Engineer: The surface this nanobody covers on holo-[acyl-carrier-protein] synthase from Blochmanniella pennsylvanica is a stretch of strands flanked by helices and loops, with hydrophobic side chains among charged ones.

The target sequence is: MIHGIGIDIVDIRKIKKIITHSGDKLATRILSKSEWKIYKNKKHPVHFLAKRFAAKEAVSKAFGTGINQGVTFNQIEIFNDKLGKPMLHLFSCTALLANKLSLKKMHITLSDTNSYACAFVILER

The starting binder is: QLQLVESGGGLVQAGGSMRLSCAASRNIDYDEVGWHRQAPGKQRELVAKIRLEDTEYADSVKGRFTISRDNTKNTVYLQMNSLKVEDTAVYYCAATQPNEFPTYWGQGTQVTVSS

How should I read the trials?

Analyst: All structures and outcomes here are computed predictions, untested by experiment. Each trial alters the parent sequence, meaning the best design so far. Numbering is sequential along each chain, with no antibody scheme.

Engineer: What happens with E32W, in CDR1?

Analyst: It is expected to enhance affinity and joins the parent sequence. Glu32 only grazes the target's His89, whereas tryptophan rests against Glu77, His89 and Phe91 and hydrogen-bonds to Glu77. A broad ring with a hydrogen-bond donor seems to suit this aromatic and acidic patch.

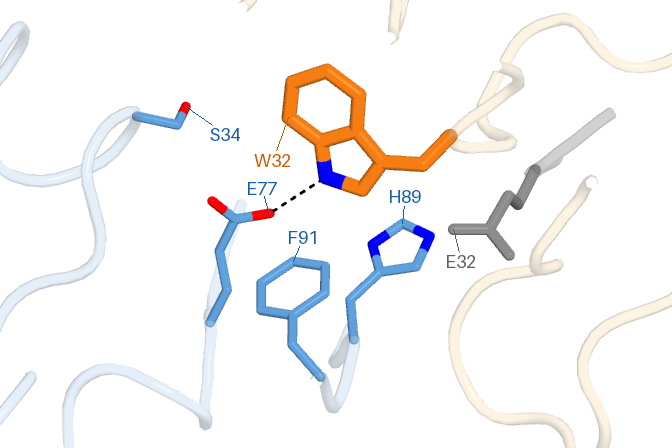
E32W is shown with the old side chain in gray, the new one in orange, and target Ser34, Glu77, His89 and Phe91 in blue. Dashes in these pictures mark polar contacts in a single prediction; the text goes by what most predictions agree on, which may be fewer bonds.

Engineer: And K49N, in CDR2?

Analyst: That is a large predicted loss, so Lys49 stays. Lysine brushes the target's Phe91, and asparagine has no stable contact. So small a difference hardly explains the result, though binder residues 51, 55 and 56 also lose contacts, suggesting an indirect effect on the loop.

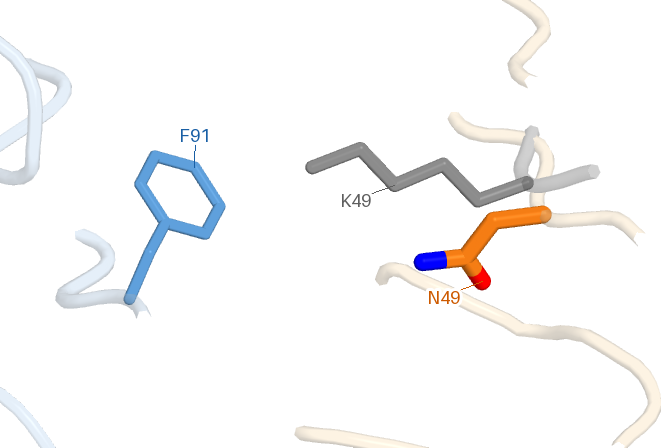
K49N is shown beside target Phe91.

Engineer: What about Q97W, N99V and F101Y together, in CDR3?

Analyst: The modelled interface deteriorates sharply, and none is kept. In the parent sequence, Asn99 and Phe101 bond to the target's backbone, and Phe101 lies against target residues including Leu90 and Met106. The variant cannot be placed reliably, and no single swap can be blamed.

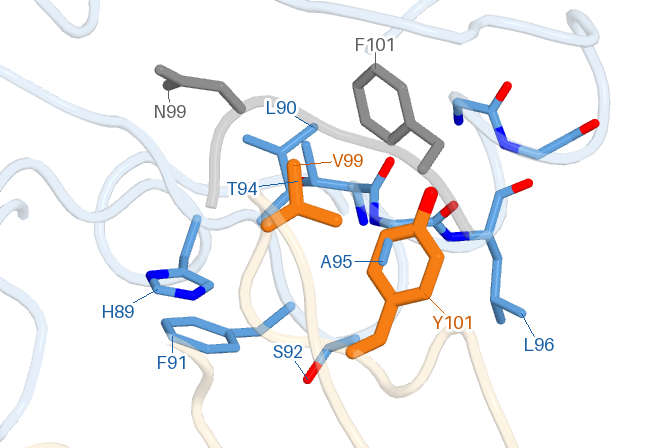
F101Y and N99V are overlaid on the earlier design's pose, near target residues including His89, Leu90 and Ala98.

Engineer: How does N99L do alone?

Analyst: It is expected to be a much weaker binder and is dropped. The binder's Asn99 pairs its backbone with target Leu88 and Met106, and its side chain also bonds to Leu88's backbone. Leucine merely leans on Met106, so losing that network probably accounts for the cost.

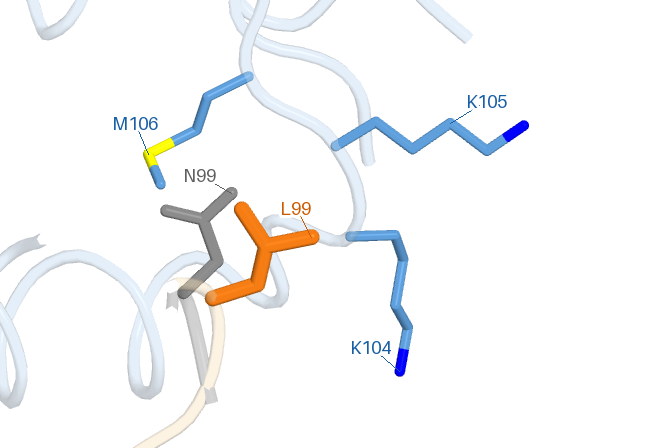
N99L is shown near target Lys104, Lys105 and Met106, with the old binder overlaid on the new pose.

Engineer: What does T96I do, also in CDR3?

Analyst: It brings a predicted gain and is carried forward. Both residues sit against the target's His89 and bond to it through their backbone. Isoleucine may offer a better nonpolar fit, but the unchanged contacts don't explain the gain.

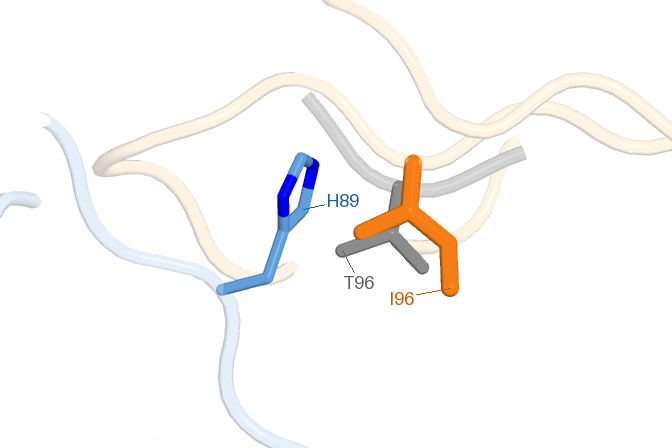
T96I is shown beside target His89.

Engineer: And Y30D, in CDR1?

Analyst: This swap is expected to reduce affinity greatly, so Tyr30 remains. Tyrosine lies against target Phe79, Asp81 and Lys82 and bonds to Lys82's backbone. The variant's placement is uncertain, but it plausibly suffers from losing the ring and bringing negative charge near Asp81.

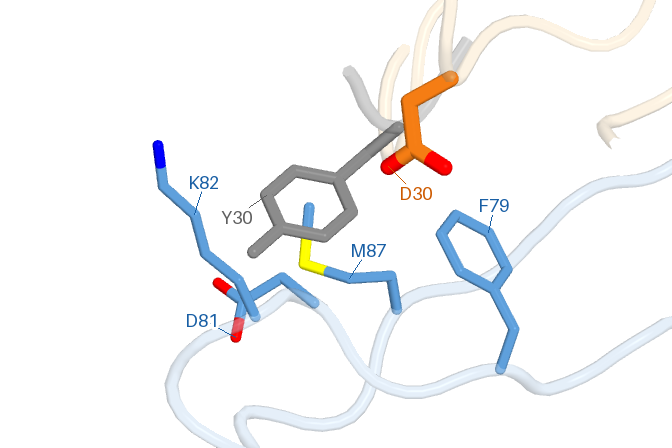
Y30D is shown with target Phe79, Asp81, Lys82 and Met87.

Engineer: What about P98M, in CDR3?

Analyst: A large predicted loss rules it out. Pro98 nestles against target Phe79, Met87 and His89, while the methionine variant has no dependable binding position. Proline's rigid ring may hold the loop in a shape that fits these strands.

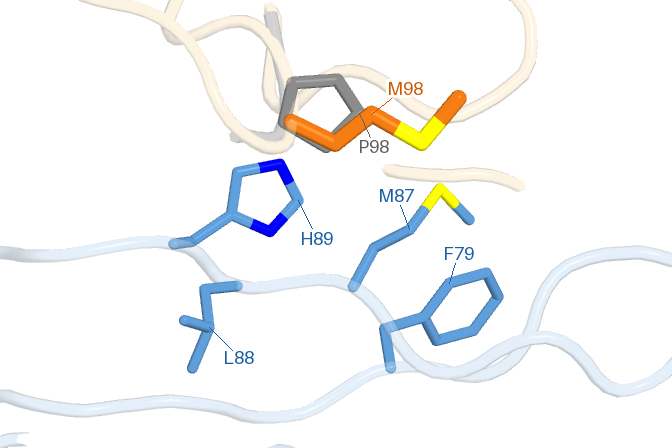
P98M is shown with target Phe79, Met87, Leu88 and His89.

Engineer: How does N99F fare?

Analyst: The modelled interface deteriorates, and the binder keeps Asn99. Phenylalanine retains the backbone pairing and touches target Met87, Leu88, Met106 and Ile108, but lacks asparagine's side-chain bond. The surviving pairing may be why it costs less than leucine.

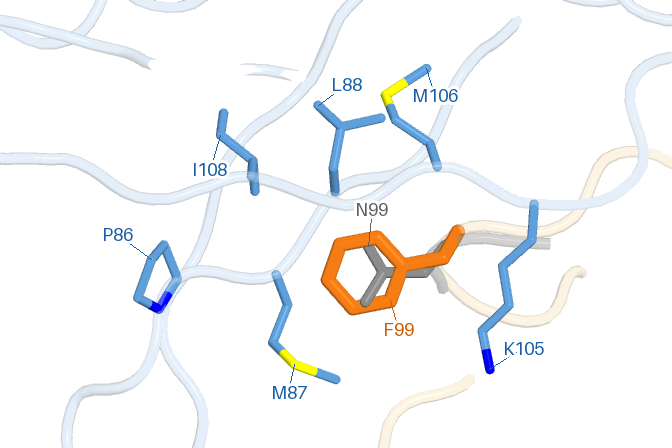
N99F is shown among target residues including Met87, Leu88, Met106 and Ile108.

Engineer: And T55Y, in CDR2?

Analyst: Predicted affinity is about the same, so the parent sequence stands. Either residue bonds to the target's Lys37 through its own backbone, which probably makes the side chain less important.

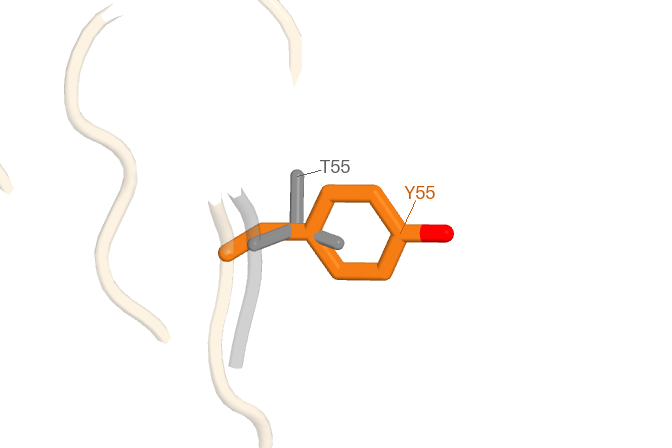
T55Y is shown with no target residue close enough to draw.

Engineer: What happens with the reversal W32E?

Analyst: The design is expected to be a far weaker binder, so Trp32 stays. Glutamate touches and hydrogen-bonds to target His89 but gives up Phe91 and the bond to Glu77. Repulsion from Glu77 may add to the penalty.

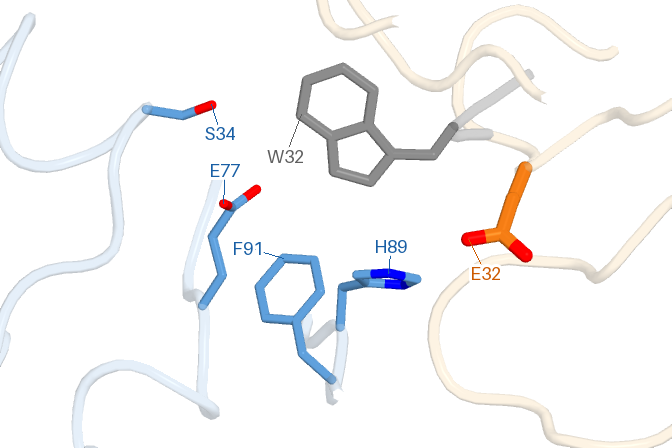
W32E is shown with target Ser34, Glu77, His89 and Phe91.

Engineer: What about E56P, in CDR2?

Analyst: It gives a large predicted loss and is discarded. Glu56's contact with target Lys33 disappears, as do bonds from the binder's Arg51 and Thr55 to target Ser34 and Lys37. Proline removes a negative charge near lysine and may also distort the backbone.

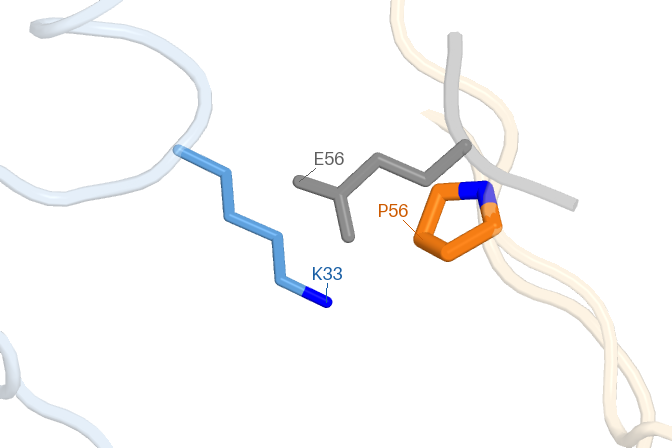
E56P is shown beside target Lys33.

Engineer: And E56Y?

Analyst: This too is expected to reduce affinity sharply, leaving Glu56 in place. Tyrosine scarcely reaches target Lys33, and the same two neighboring bonds vanish. Since two very different replacements do poorly, losing glutamate is a likelier shared cause than proline's stiffness.

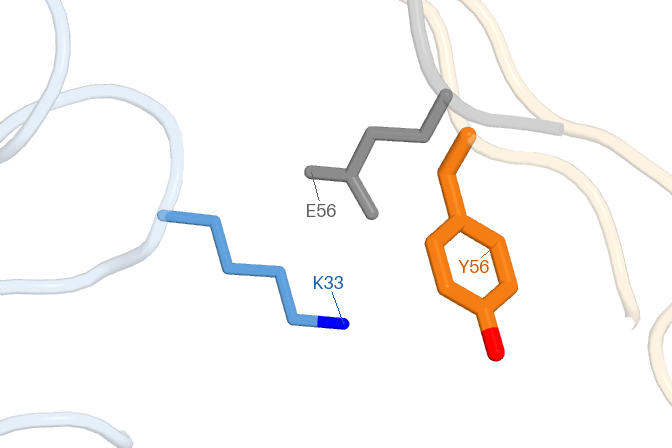
E56Y is shown beside target Lys33.

Engineer: How does R51F do, in the same loop?

Analyst: The modelled interface deteriorates greatly, so Arg51 is retained. Arginine forms a salt bridge with target Glu77 and hydrogen bonds with Ser34 and His89. Phenylalanine presses against Glu77, Phe79 and His89, but packing apparently cannot replace those polar links.

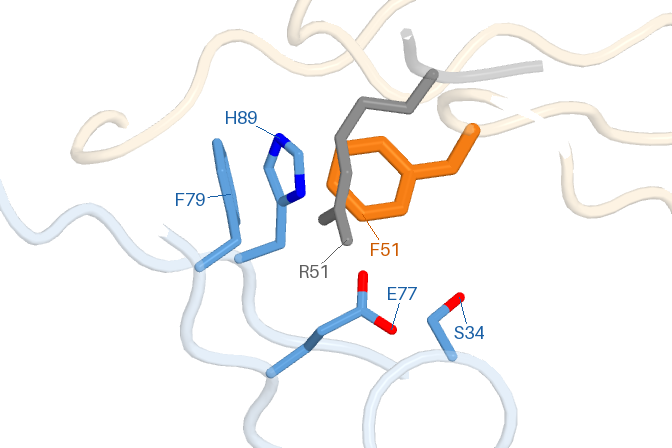
R51F is shown with target Ser34, Glu77, Phe79 and His89.

Engineer: What about F101S, in CDR3?

Analyst: That is a predicted loss and is not kept. Phe101 touches target Leu90, Ala98 and the stretch from Leu103 to Met106. Serine bonds to the target's Asn99 and the backbones of Leu103 and Lys104, but packs only against Leu103. The site seems to prefer nonpolar contact.

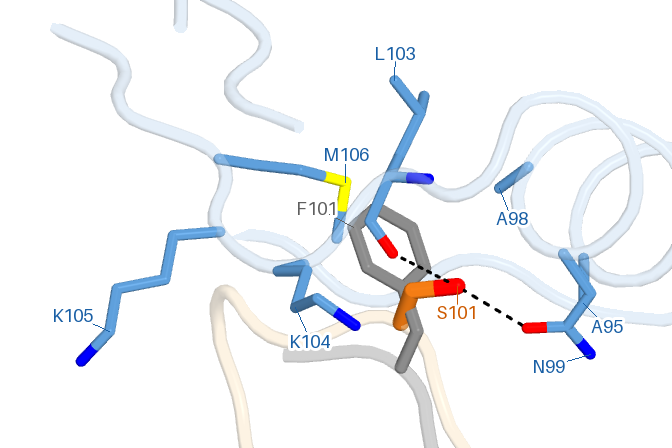
F101S is shown among target residues including Ala98, Asn99, Leu103 and Lys104.

Engineer: And W32H?

Analyst: It is expected to be a much weaker binder, and Trp32 remains. Histidine still meets target His89 and Phe91 but loses the bond to Glu77, perhaps because its ring is too small to reach. The binder's Arg51 also loses its bond to His89.

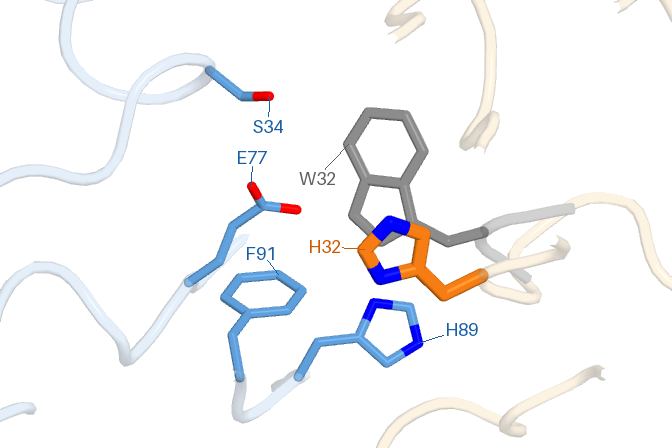
W32H is shown with target Ser34, Glu77, His89 and Phe91.

Engineer: What does F101V do?

Analyst: The modelled interface improves, and Val101 enters the parent sequence. Valine gives up target Leu90 and Lys105, keeps Ala98, Leu103, Lys104 and Met106, and adds Asn99. It also pairs with Lys104's backbone, but so does serine, so a compact hydrophobic fit is the likelier advantage.

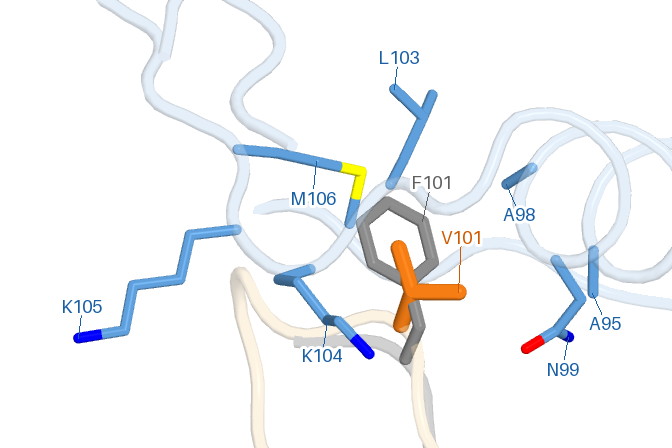
F101V is shown among target residues including Ala98, Asn99, Leu103, Lys104 and Met106.

Engineer: How about Q97R, in CDR3?

Analyst: The modelled interface is about as good as before, and Gln97 stays. Glutamine skims target His89, and arginine skims Leu88 and His89, so neither seems to contribute much. Binder residues 55 and 56 lose contacts without evident cost.

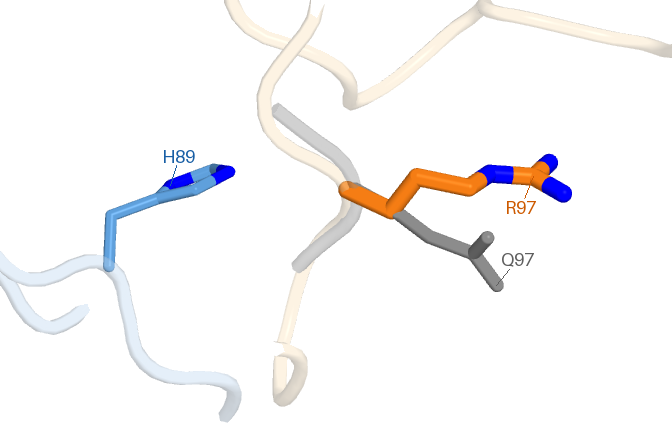
Q97R is shown beside target His89.

Engineer: What about L52G and D54F in CDR2, together with P102G in CDR3?

Analyst: The combination is expected to enhance affinity, and all three are kept. Position 54 trades a hydrogen bond to target Ser34 and a salt bridge with Lys37 for packing against both and Ile38. Neither glycine holds a contact, where Leu52 has none and Pro102 only grazes target Lys104. The binder's Glu56 also gains a salt bridge with target Lys33. The new ring may help by covering the helix, but no swap is tested separately.

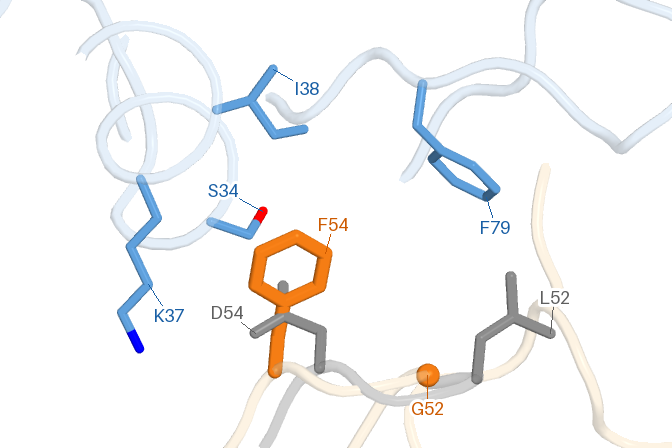
D54F and L52G are shown with target Ser34, Lys37, Ile38 and Phe79.

Engineer: And W32R?

Analyst: It is a predicted loss, so Trp32 stays. Arginine forms a salt bridge with target Glu77 and touches Phe91, but leaves His89. Matching the charge apparently does not make up for tryptophan's wider coverage.

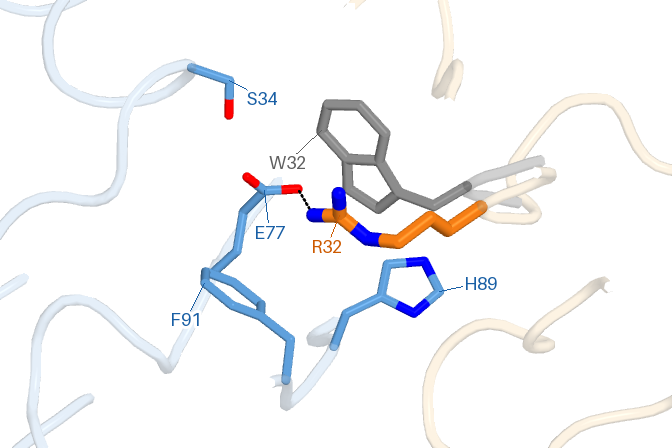
W32R is shown with target Ser34, Glu77, His89 and Phe91.

Engineer: Which design comes out best overall?

Analyst: The one carrying E32W, L52G, D54F, T96I, F101V and P102G. It is expected to be a much stronger binder than the starting design, and its interface is predicted with confidence.

Its sequence is: QLQLVESGGGLVQAGGSMRLSCAASRNIDYDWVGWHRQAPGKQRELVAKIRGEFTEYADSVKGRFTISRDNTKNTVYLQMNSLKVEDTAVYYCAAIQPNEVGTYWGQGTQVTVSS

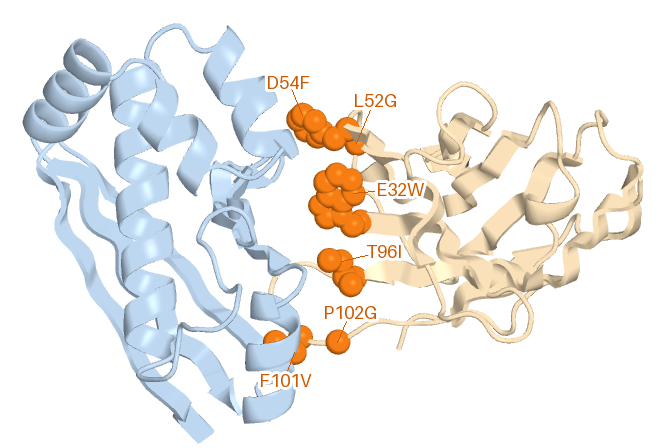
The whole final complex is shown with the target in pale blue, the binder in pale orange, and side chains that differ from the start as orange spheres.

Engineer: So what does this target want from a binder?

Analyst: Around the target's Glu77, Phe79, His89 and Phe91, the predictions favor packing combined with polar bonds. The binder supplies these through aromatic Tyr30, positively charged Arg51, and Trp32, the only residue tried at that position that engages Glu77, His89 and Phe91 together.

In CDR3, they favor nonpolar Ile96, rigid Pro98, Asn99 for its bonds to the target's backbone, and a compact hydrophobic residue such as valine at 101. Beside the helix bearing target Lys33, they favor the binder's acidic Glu56. Phe54 covers that helix too, though its support comes only alongside the two glycines. Binder positions 55 and 97 each tolerate the one swap tried there alone.

The predictions argue against acidic residues at binder positions 30 and 32, serine at 101, and exchanging the polar bonds of Arg51 or Asn99 for hydrophobic bulk. They also caution against treating a lightly contacting residue as free to change, since the swaps at Lys49 and Glu56 all bring large predicted losses.